Antibody Fv substitutions against a putative pterin-4-alpha-carbinolamine dehydratase

The target was a putative pterin-4-alpha-carbinolamine dehydratase from an unclassified Limnohabitans.

Target sequence: MSNDLLSTDQVEDCLKNLHQWTCNFSDLYISKVWRFESYQTAIAMLVKVSELADRQNHHPEITSSYTQVRIKLWTHDAQGLTRKDFELAKAIDQLVEQEFLPTK

Starting Fv, numbered sequentially along each chain: VH: QVQLVQSGAEVKKPGASVKVSCRASGYTITNYLISWVRQAPGQGLEWMGWIFPNGDVKDYSQKLQGRVTMTTDTSTNTVYMELRTLQSDDTAVYYCARDDFDGEPSYFFYPMGVWGQGTTVTVSS VL: DVVMTQSPLSLPVTLGQPASISCRSSQSLLYSSGKNFLNWFQQGPGQSPRRLIYKASDRSSGVPDRFSGSGSGTDFTLKISRVEAEDVGVYYCMQDFTSRFTFGGGTKVEIK

Co-folded model of the target and the binder:
């Protein structure tokens, strides 16, 4: 399946299926911020995201600030948003849920 | 104790802008999501947007996109909401509200646990 | 945007009796972890809103146990087991599943 640039309507539909990812429609990227209980947990999440990005051959912009991690996604070659961005976003959410959320 | 204290009432003419402040005390704003909510007279609550205080992460309601800007000033522990090109139907009470941590790790934002007192903005000719 | 529909719009109640408010969303609010991203707010006359319930069923700190939330997916209910005079006001549901939050239209609770 080609990674064609998504329309505004397609982006809106994809966002409905993601938890709290936001879209900058002017600059055409999606992003999300997490707040972790410790710096070490935030760094551990960042490392896991980097491994996931390598497996999908799709790499986010990552900003780490103490216990906070911000991830921005877009497809450089498409100059906007493609399904790769939303697939990685969903995979990142699943990673956090499986490995970083409390079990209680 | 955590408090959000908003700026005072404003009277504006159509076409003007308003900038409402929300000053936090009892915590540092950097780790908490702040939402802005407005309520026109006799109407329900309308979410306007939120900002995560480093200034780079925010989202706005589709209705207000293009007219609203939310910013932070960490040196004064304050969040701002600016609404431009005011019209009479922008007359409302404007609230800021912070997420909270209610005994669980906060990997999710649980919004609007703490509310400001509200700021009345009246737009009239 | 996710549309939130409340019913009824107005709910006259008798002191000491139960009350029930319904909220329906245009899409599921159930996250894969089993959490529902649905909130309930109360606004008394002339007051700022106050969050009562988050995650569909968790009471915020300081909220009396006569308030309970239930439901999953698209259909949610707020119940007051025994209405007290201080419970008058307008109740709003709100979804925070997506990054653009949306409120229901509100339900006005008043004493008969």
């Amino acid at each position: 399946m080609s990674n064609d640039l998504l329309s505004t309507d397609q982006v809106e539909d994809c966002l409905k299926n993601l938890h709290q990812w936001t879209c900058n429609f002017s600059d055409l990227y999606i992003s999300k911020v997490w707040r972790f209980e410790s710096y070490q947990t935030a760094i551990a999440m960042l490392v896991k995201v980097s491994e996931l990005a390598d497996r999908q051959n799709h790499h986010p912009e990552i900003t780490s600030s103490y216990t906070q991690v911000r991830i921005k996604l877009w497809t450089h070659d498409a100059q906007g948003l493609t399904r790769k961005d939303f697939e990685l976003a969903k995979a990142i959410d699943q990673l956090v849920e499986q490995e970083f959320l409390p079990t209680k | 104790q955590v408090q959000l204290v908003q700026s005072g009432a404003e009277v504006k003419k159509p076409g003007a802008s308003v900038k409402v402040s929300c000053r936090a005390s009892g915590y540092t704003i950097t780790n908490y999501l702040i939402s802005w909510v407005r309520q026109a007279p006799g109407q329900g609550l309308e979410w306007m947007g939120w900002i995560f205080p480093n200034g780079d992460v925010k989202d706005y309601s589709q209705k207000l996109q293009g007219r609203v800007t939310m910013t932070t000033d960490t040196s004064t522990n304050t969040v701002y909401m600016e609404l431009r090109t005011l019209q009479s139907d922008d007359t409302a009470v404007y609230y800021c509200a912070r997420d909270d941590f209610d005994g669980e790790p906060s990997y999710f934002f649980y919004p609007m646990g703490v509310w400001g007192q509200g700021t009345t903005v009246t737009v009239s000719s | 945007d996710v549309v939130m529909t409340q019913s009824p719009l107005s709910l006259p109640v008798t002191l000491g009796q139960p009350a029930s408010i319904s909220c329906r969303s245009s899409q599921s609010l159930l996250y894969s972890s089993g959490k529902n991203f649905l909130n309930w707010f109360q606004q008394g006359p002339g007051q700022s809103p106050r969050r009562l319930i988050y995650k569909a069923s968790d009471r915020s700190s300081g909220v009396p146990d006569r308030f309970s939330g239930s439901g999953s997916g698209t259909d949610f209910t707020l119940k007051i087991s025994r209405v007290e005079a201080e419970d008058v006001g307008v109740y709003y549901c709100m979804q925070d599943f997506t990054s653009r939050f949306t409120f229901g239209g509100g339900t006005k609770v008043e004493i008969k």

All structures and binding outcomes described here were predicted by computation, and none was measured.

Round 1. Heavy-chain Y32L, D99T and Y107H were combined with light-chain F101L. The calculation strongly disfavored the set relative to the starting design. Heavy-chain Asp99 had formed a salt bridge with target Arg35, while heavy-chain Tyr107 had lain against target Phe36, Phe100, Leu101 and Pro102. The other two residues had only grazed the target. The variant could not be placed reliably, so the loss of charge pairing and nonpolar surface was a plausible but unconfirmed cause.

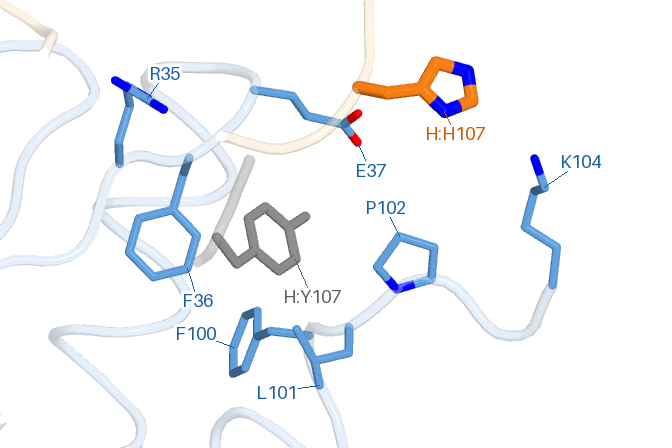
Heavy-chain Y107H is overlaid on the earlier pose near target Phe36, Phe100, Leu101 and Pro102, with the old side chain gray, the new one orange and target residues blue. Only one of the repeated predictions is pictured each time, with dashes for its possible hydrogen bonds; only those that persist from model to model count as bonds in the text.

Round 2. Heavy-chain S106P went in with light-chain S32E, F37Y and S99H, and the result was heavily disfavored. Heavy-chain Ser106 had hydrogen-bonded to target Arg35, light-chain Ser32 to target Glu97, and light-chain Ser99 to the backbone of target Trp21. Light-chain Phe37 had rested on target His19. No dependable binding geometry emerged. Proline lacks serine's hydroxyl, and a glutamate beside target Glu97 could be repelled, but the effects could not be separated.

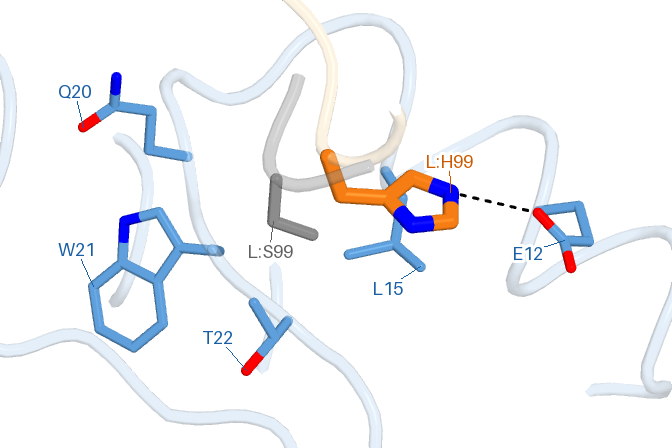
Light-chain S99H is shown beside target Gln20, Trp21 and Thr22.

Round 3. The substitutions were heavy-chain N31D and D56Q with light-chain S33R and S99H. They were disfavored by a wide margin. Heavy-chain Asn31 had hydrogen-bonded to target Arg35 and Gln68, and light-chain Ser33 to target Glu97 through its backbone, whereas heavy-chain Asp56 had no lasting contact. The new complex was too uncertain to interpret. Histidine may have crowded the site at light-chain position 99, although it was never tested alone.

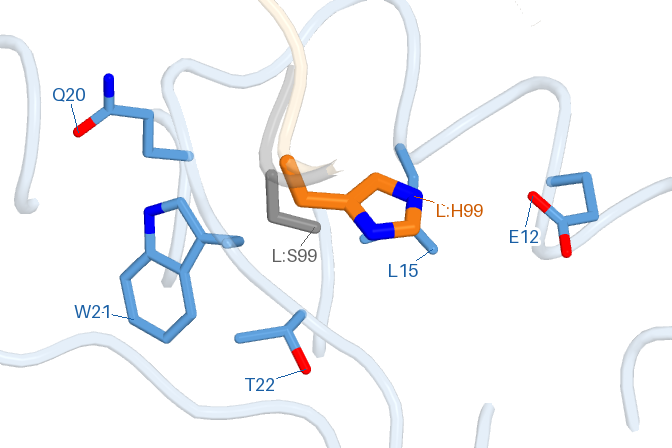
Target Leu15, Gln20, Trp21 and Thr22 are drawn around light-chain S99H.

Round 4. Pairing heavy-chain P105L with light-chain S99V gave a variant that the calculation strongly disfavored. The proline had sat against target Pro102, and the serine against target Gln20 and Thr22. Both replacements added nonpolar bulk, and branched valine may have fitted poorly in the serine's space. Without a trustworthy model of the complex, neither substitution could be singled out.

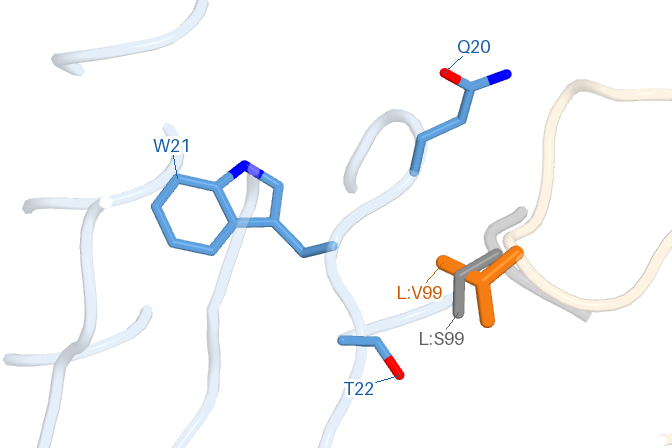
Light-chain S99V appears with target Gln20, Trp21 and Thr22.

Round 5. Heavy-chain F108Y and light-chain D96Q were tried together and were disfavored. The tyrosine kept the phenylalanine's contacts with target His19 and Leu101 and added a hydrogen bond to target Glu97. The glutamine preserved a backbone hydrogen bond to target Gln20. Light-chain Tyr31 gained a bond to target Asp93, but light-chain Ser32 and Ser33 lost theirs to target Glu97. The new hydroxyl may therefore have competed for a partner that the light chain already served.

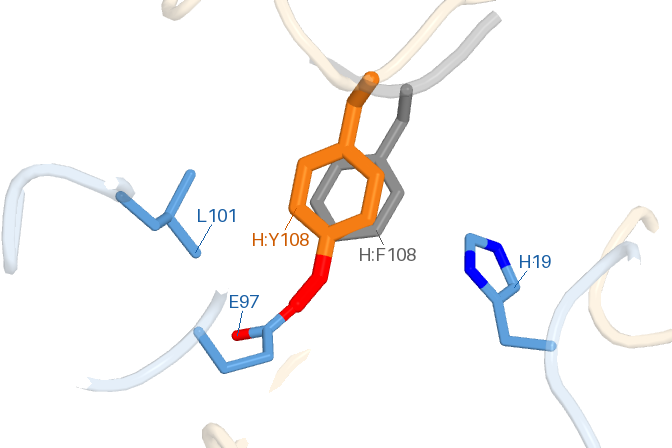
Heavy-chain F108Y is shown among target His19, Glu97 and Leu101.

Round 6. On its own, light-chain T98D was strongly disfavored by the calculation. The threonine had made only glancing contact with target Lys16 and Gln20, and the variant had no reliable placement. Such light contacts did not explain so large a loss, particularly with a lysine nearby that might have been expected to welcome an acid.

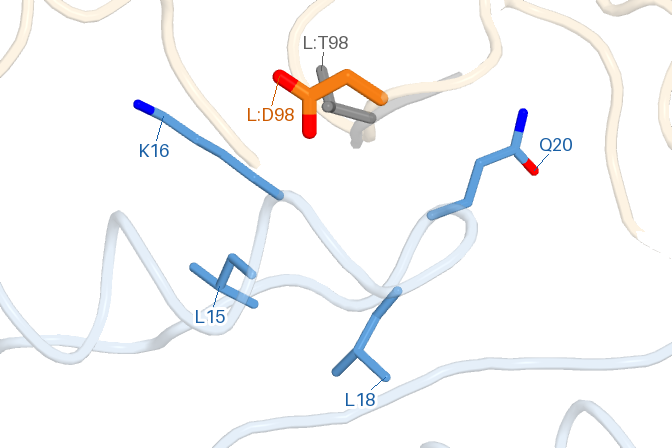
Light-chain T98D is drawn near target Lys16, Leu18 and Gln20.

Round 7. Light-chain Y31L and S33D came next, and the calculation disfavored the pair. Leucine retained the tyrosine's contact with target His19 and also touched target Glu97. The aspartate gave up the serine's packing and backbone hydrogen bond with target Glu97 and lay against target Leu101. Repulsion between the acids, with a nonpolar neighbor offering the new charge little, was a reasonable explanation, though losing the aromatic ring may also have mattered.

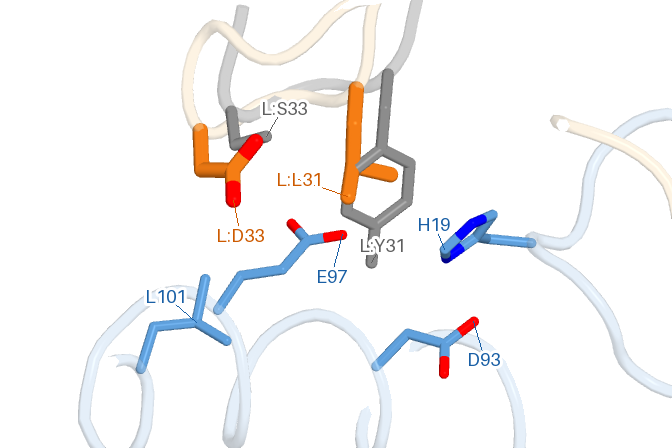
Light-chain Y31L and S33D appear with target His19, Asp93, Glu97 and Leu101.

Round 8. The single substitution heavy-chain Y107N was heavily disfavored. This CDR-H3 tyrosine had covered a hydrophobic patch formed by target Phe36, Phe100, Leu101 and Pro102, and had hydrogen-bonded to the backbone of target Phe100. The variant's position on the target was uncertain, but a short polar amide was probably a poor match for that surface.

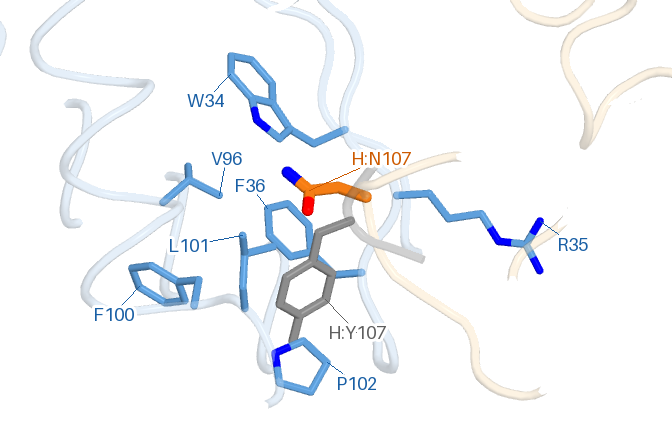
Heavy-chain Y107N is shown with target Trp34, Phe36, Phe100, Leu101 and Pro102.

Round 9. Heavy-chain Y32D and S106D accompanied light-chain F37S and F101Q. The combination was disfavored by the calculation. Heavy-chain Asp32 gained a salt bridge to target Arg35, but heavy-chain Asp99 lost its own, and the hydrogen bond from heavy-chain position 106 to that arginine also disappeared. Light-chain Ser37 hydrogen-bonded to target His19 in place of ring packing, and heavy-chain Phe108 left the same histidine. Light-chain Gln101 made no persistent contact. The new polar interactions seemingly failed to repay those they displaced.

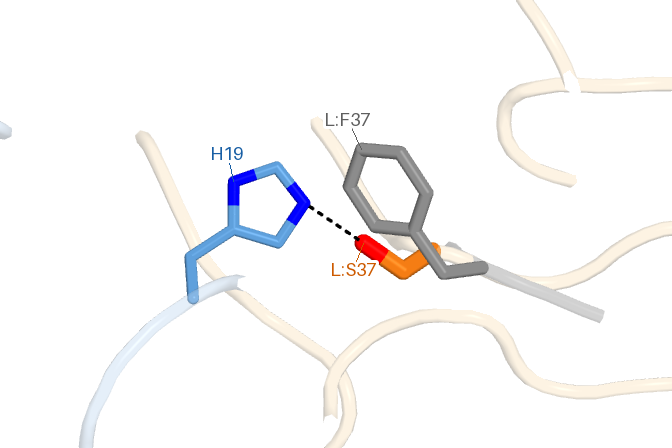
Light-chain F37S is drawn beside target His19.

Round 10. With heavy-chain D59N and light-chain F97V, the design was disfavored by a large margin. The asparagine met target Thr22 much as the aspartate had. The valine, however, only brushed target Leu18, His19 and Gln20, and the main-chain hydrogen bond between light-chain position 97 and target Gln20 was gone. Light-chain Gln27 also lost target Lys16, and heavy-chain Val57 lost target Val33. A shift in how CDR-L3 sat could account for this, although neither substitution was isolated.

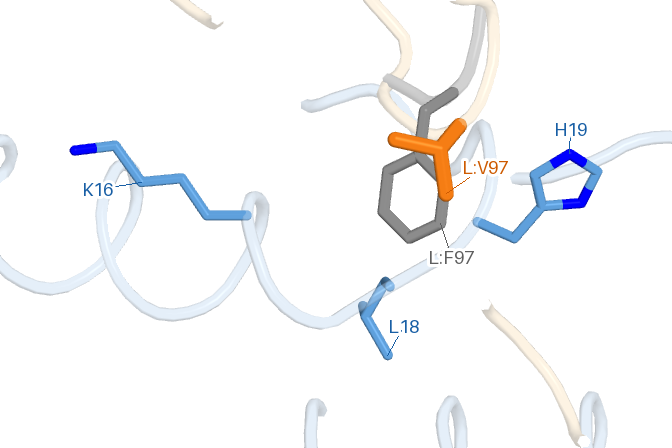
Light-chain F97V appears near target Lys16, Leu18 and His19.

Round 11. Light-chain S99A, made alone on the starting design, was favored by the calculation and became the running best. Alanine kept the packing against target Gln20 and Thr22 while giving up the hydrogen bond to the backbone of target Trp21. That bond was apparently dispensable, perhaps because it scarcely repaid the cost of stripping water from the hydroxyl. A preference for a small residue also fitted the earlier histidine and valine variants.

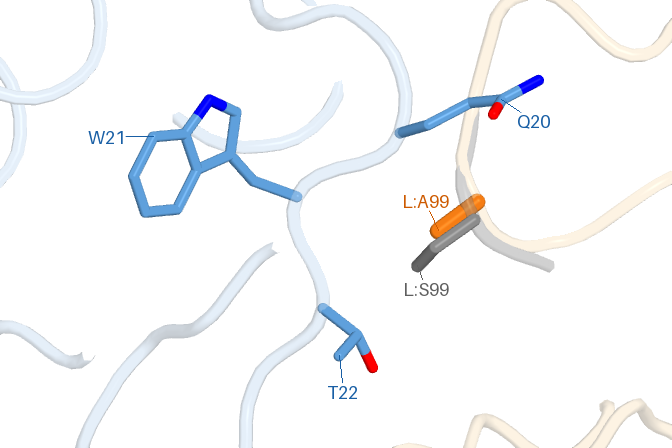
Light-chain S99A is shown against target Gln20, Trp21 and Thr22.

Round 12. Heavy-chain G55F, G103E, P105G and Y107V were added to that design. The calculation favored them, and all were carried forward. Heavy-chain Gly55 had offered only a backbone hydrogen bond to target Arg70, whereas phenylalanine spread across target Val33, Thr63, Ser65, Gln68, Val69 and Arg70 on the strands. Heavy-chain Val107 surrendered the tyrosine's contacts with target Val96, Phe100 and Leu101, but kept target Phe36 and reached target Trp34. Unlike the asparagine of round 8, it remained nonpolar. Heavy-chain Gly105 only skimmed target Pro102, and heavy-chain Glu103 had no stable partner. Burial of the strand surface was an attractive explanation, but the gain belonged to the whole set.

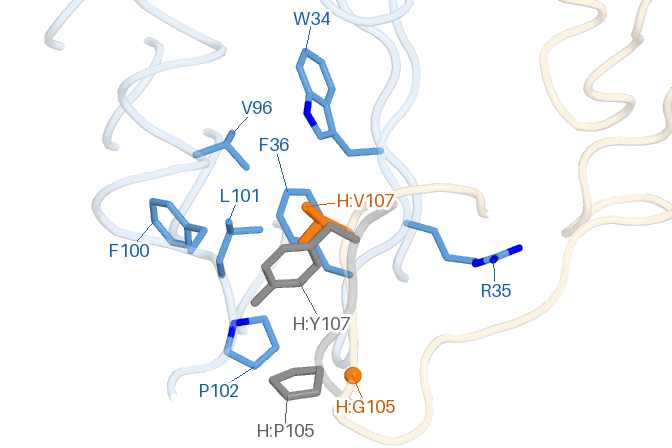
Heavy-chain Y107V and P105G are drawn with target Trp34, Phe36, Phe100 and Pro102.

Round 13. Light-chain Y31W and F37V were introduced together and were disfavored relative to the new running best. Tryptophan covered target His19, Asp93 and Glu97 as the tyrosine had, but lacked its hydrogen bond to target Asp93. Valine hardly reached target His19, on which the phenylalanine had rested. Thinner packing around the histidine and the missing hydroxyl probably outweighed a new hydrogen bond from light-chain Asp96 to target Gln20.

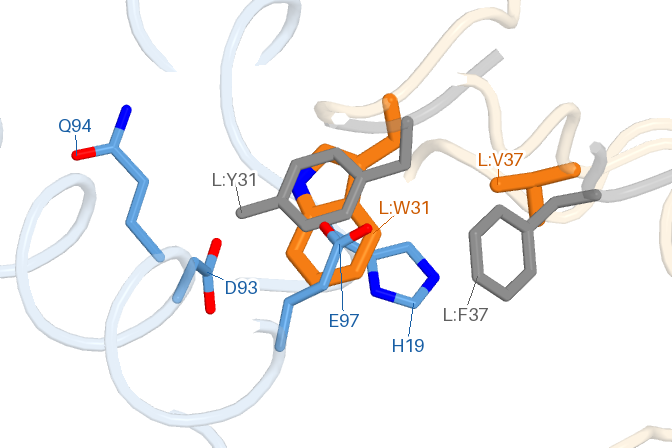
Light-chain Y31W and F37V appear beside target His19, Asp93 and Glu97.

Round 14. Heavy-chain F108N was the only substitution, and the calculation disfavored it. Phenylalanine had bridged target His19 and Leu101, while asparagine made only marginal contact with target His19 and Glu97. Heavy-chain Phe109 also lost its packing against target Val33 and Trp34, and the salt bridge from heavy-chain Asp99 to target Arg35 broke. The ring thus seemed to help position the rest of CDR-H3.

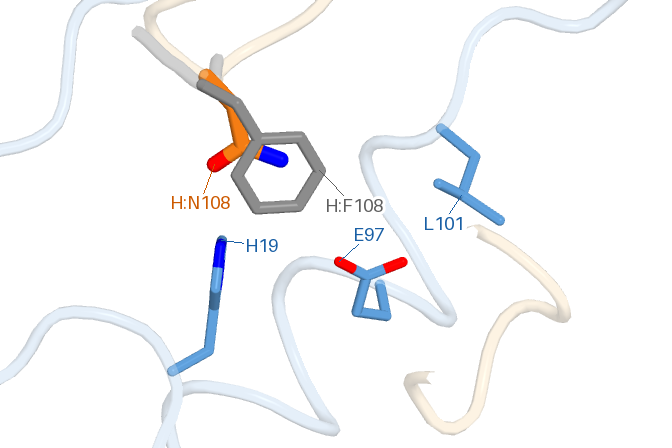
Heavy-chain F108N is shown near target His19, Glu97 and Leu101.

Round 15. The charge reversal light-chain D96K was strongly disfavored. Lysine kept the backbone hydrogen bond to target Gln20 and even added packing there. Elsewhere, target Arg35 lost both its salt bridge with heavy-chain Asp99 and its hydrogen bond with the backbone of heavy-chain Asn31, and heavy-chain Phe109 left target Trp34. The cost appeared to be indirect, possibly through a disturbed arrangement of the antibody's loops.

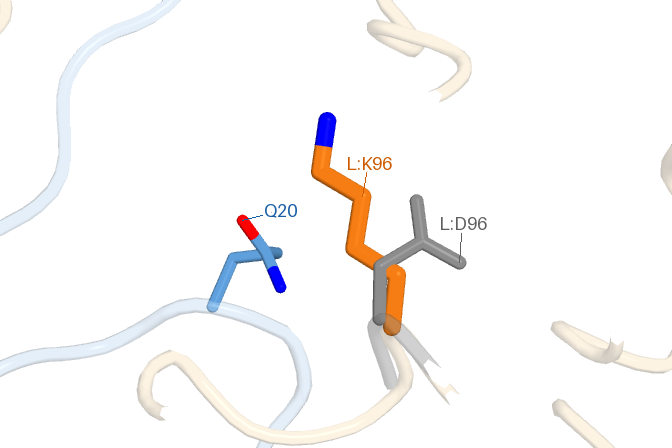
Light-chain D96K is drawn next to target Gln20.

Round 16. Heavy-chain I29S and V57E were made together. Favored by the calculation, the variant became the running best. The valine had lain against target Val33 and Arg70, whereas glutamate formed a salt bridge with that arginine and hydrogen bonds to target Tyr29 and Ser31. Heavy-chain Phe55 gained a backbone hydrogen bond to target Arg70 and heavy-chain Asn31 a bond to target Thr67, though heavy-chain Phe52 lost target Gln68. The carboxylate's network was the likelier source of the gain. Heavy-chain position 29 had no lasting contact before or after, but an effect on loop shape could not be excluded.

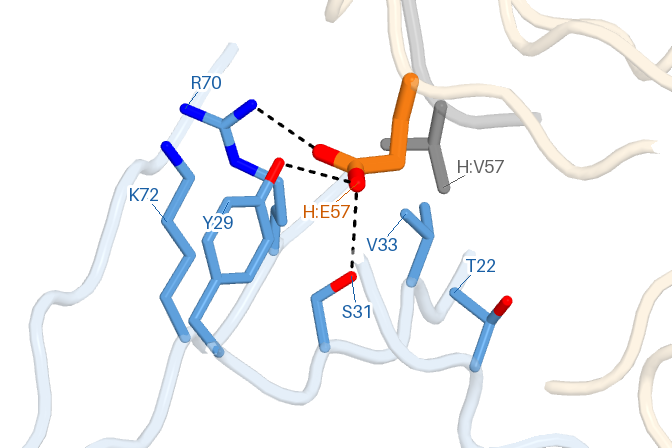
Heavy-chain V57E appears with target Tyr29, Ser31, Val33 and Arg70.

The round 16 design was the best overall, strongly favored over the start and with a confidently predicted interface. It carried heavy-chain I29S, G55F, V57E, G103E, P105G and Y107V, together with light-chain S99A.

Final Fv: VH: QVQLVQSGAEVKKPGASVKVSCRASGYTSTNYLISWVRQAPGQGLEWMGWIFPNFDEKDYSQKLQGRVTMTTDTSTNTVYMELRTLQSDDTAVYYCARDDFDEEGSVFFYPMGVWGQGTTVTVSS VL: DVVMTQSPLSLPVTLGQPASISCRSSQSLLYSSGKNFLNWFQQGPGQSPRRLIYKASDRSSGVPDRFSGSGSGTDFTLKISRVEAEDVGVYYCMQDFTARFTFGGGTKVEIK

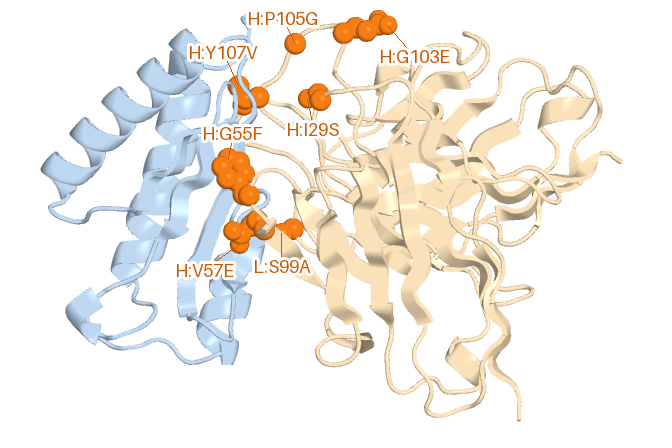
The whole final complex is shown with the target pale blue, the binder pale orange and the side chains that differ from the start as orange spheres.

On the target's strands, the predictions favored an aromatic ring at heavy-chain position 55 and an acid at heavy-chain position 57 facing target Arg70, although each arrived with other substitutions. Target Arg35 was held by heavy-chain Asp99 and the backbone of heavy-chain Asn31, and every variant seen to lose that salt bridge was disfavored. Heavy-chain positions 107 to 109 were best left hydrophobic, with valine against target Trp34 and Phe36, followed by phenylalanines reaching target His19, Leu101 and Val33.

Around target His19 and Gln20, the predictions favored keeping light-chain Tyr31, Phe37, Asp96, Phe97 and Thr98, with a small alanine at light-chain position 99. They argued most directly against asparagine at heavy-chain position 107 or 108, lysine at light-chain position 96 and aspartate at light-chain position 98. Combined substitutions also suggested avoiding acids near target Glu97, bulk at light-chain position 99, and new polar contacts that merely took a partner from an existing one.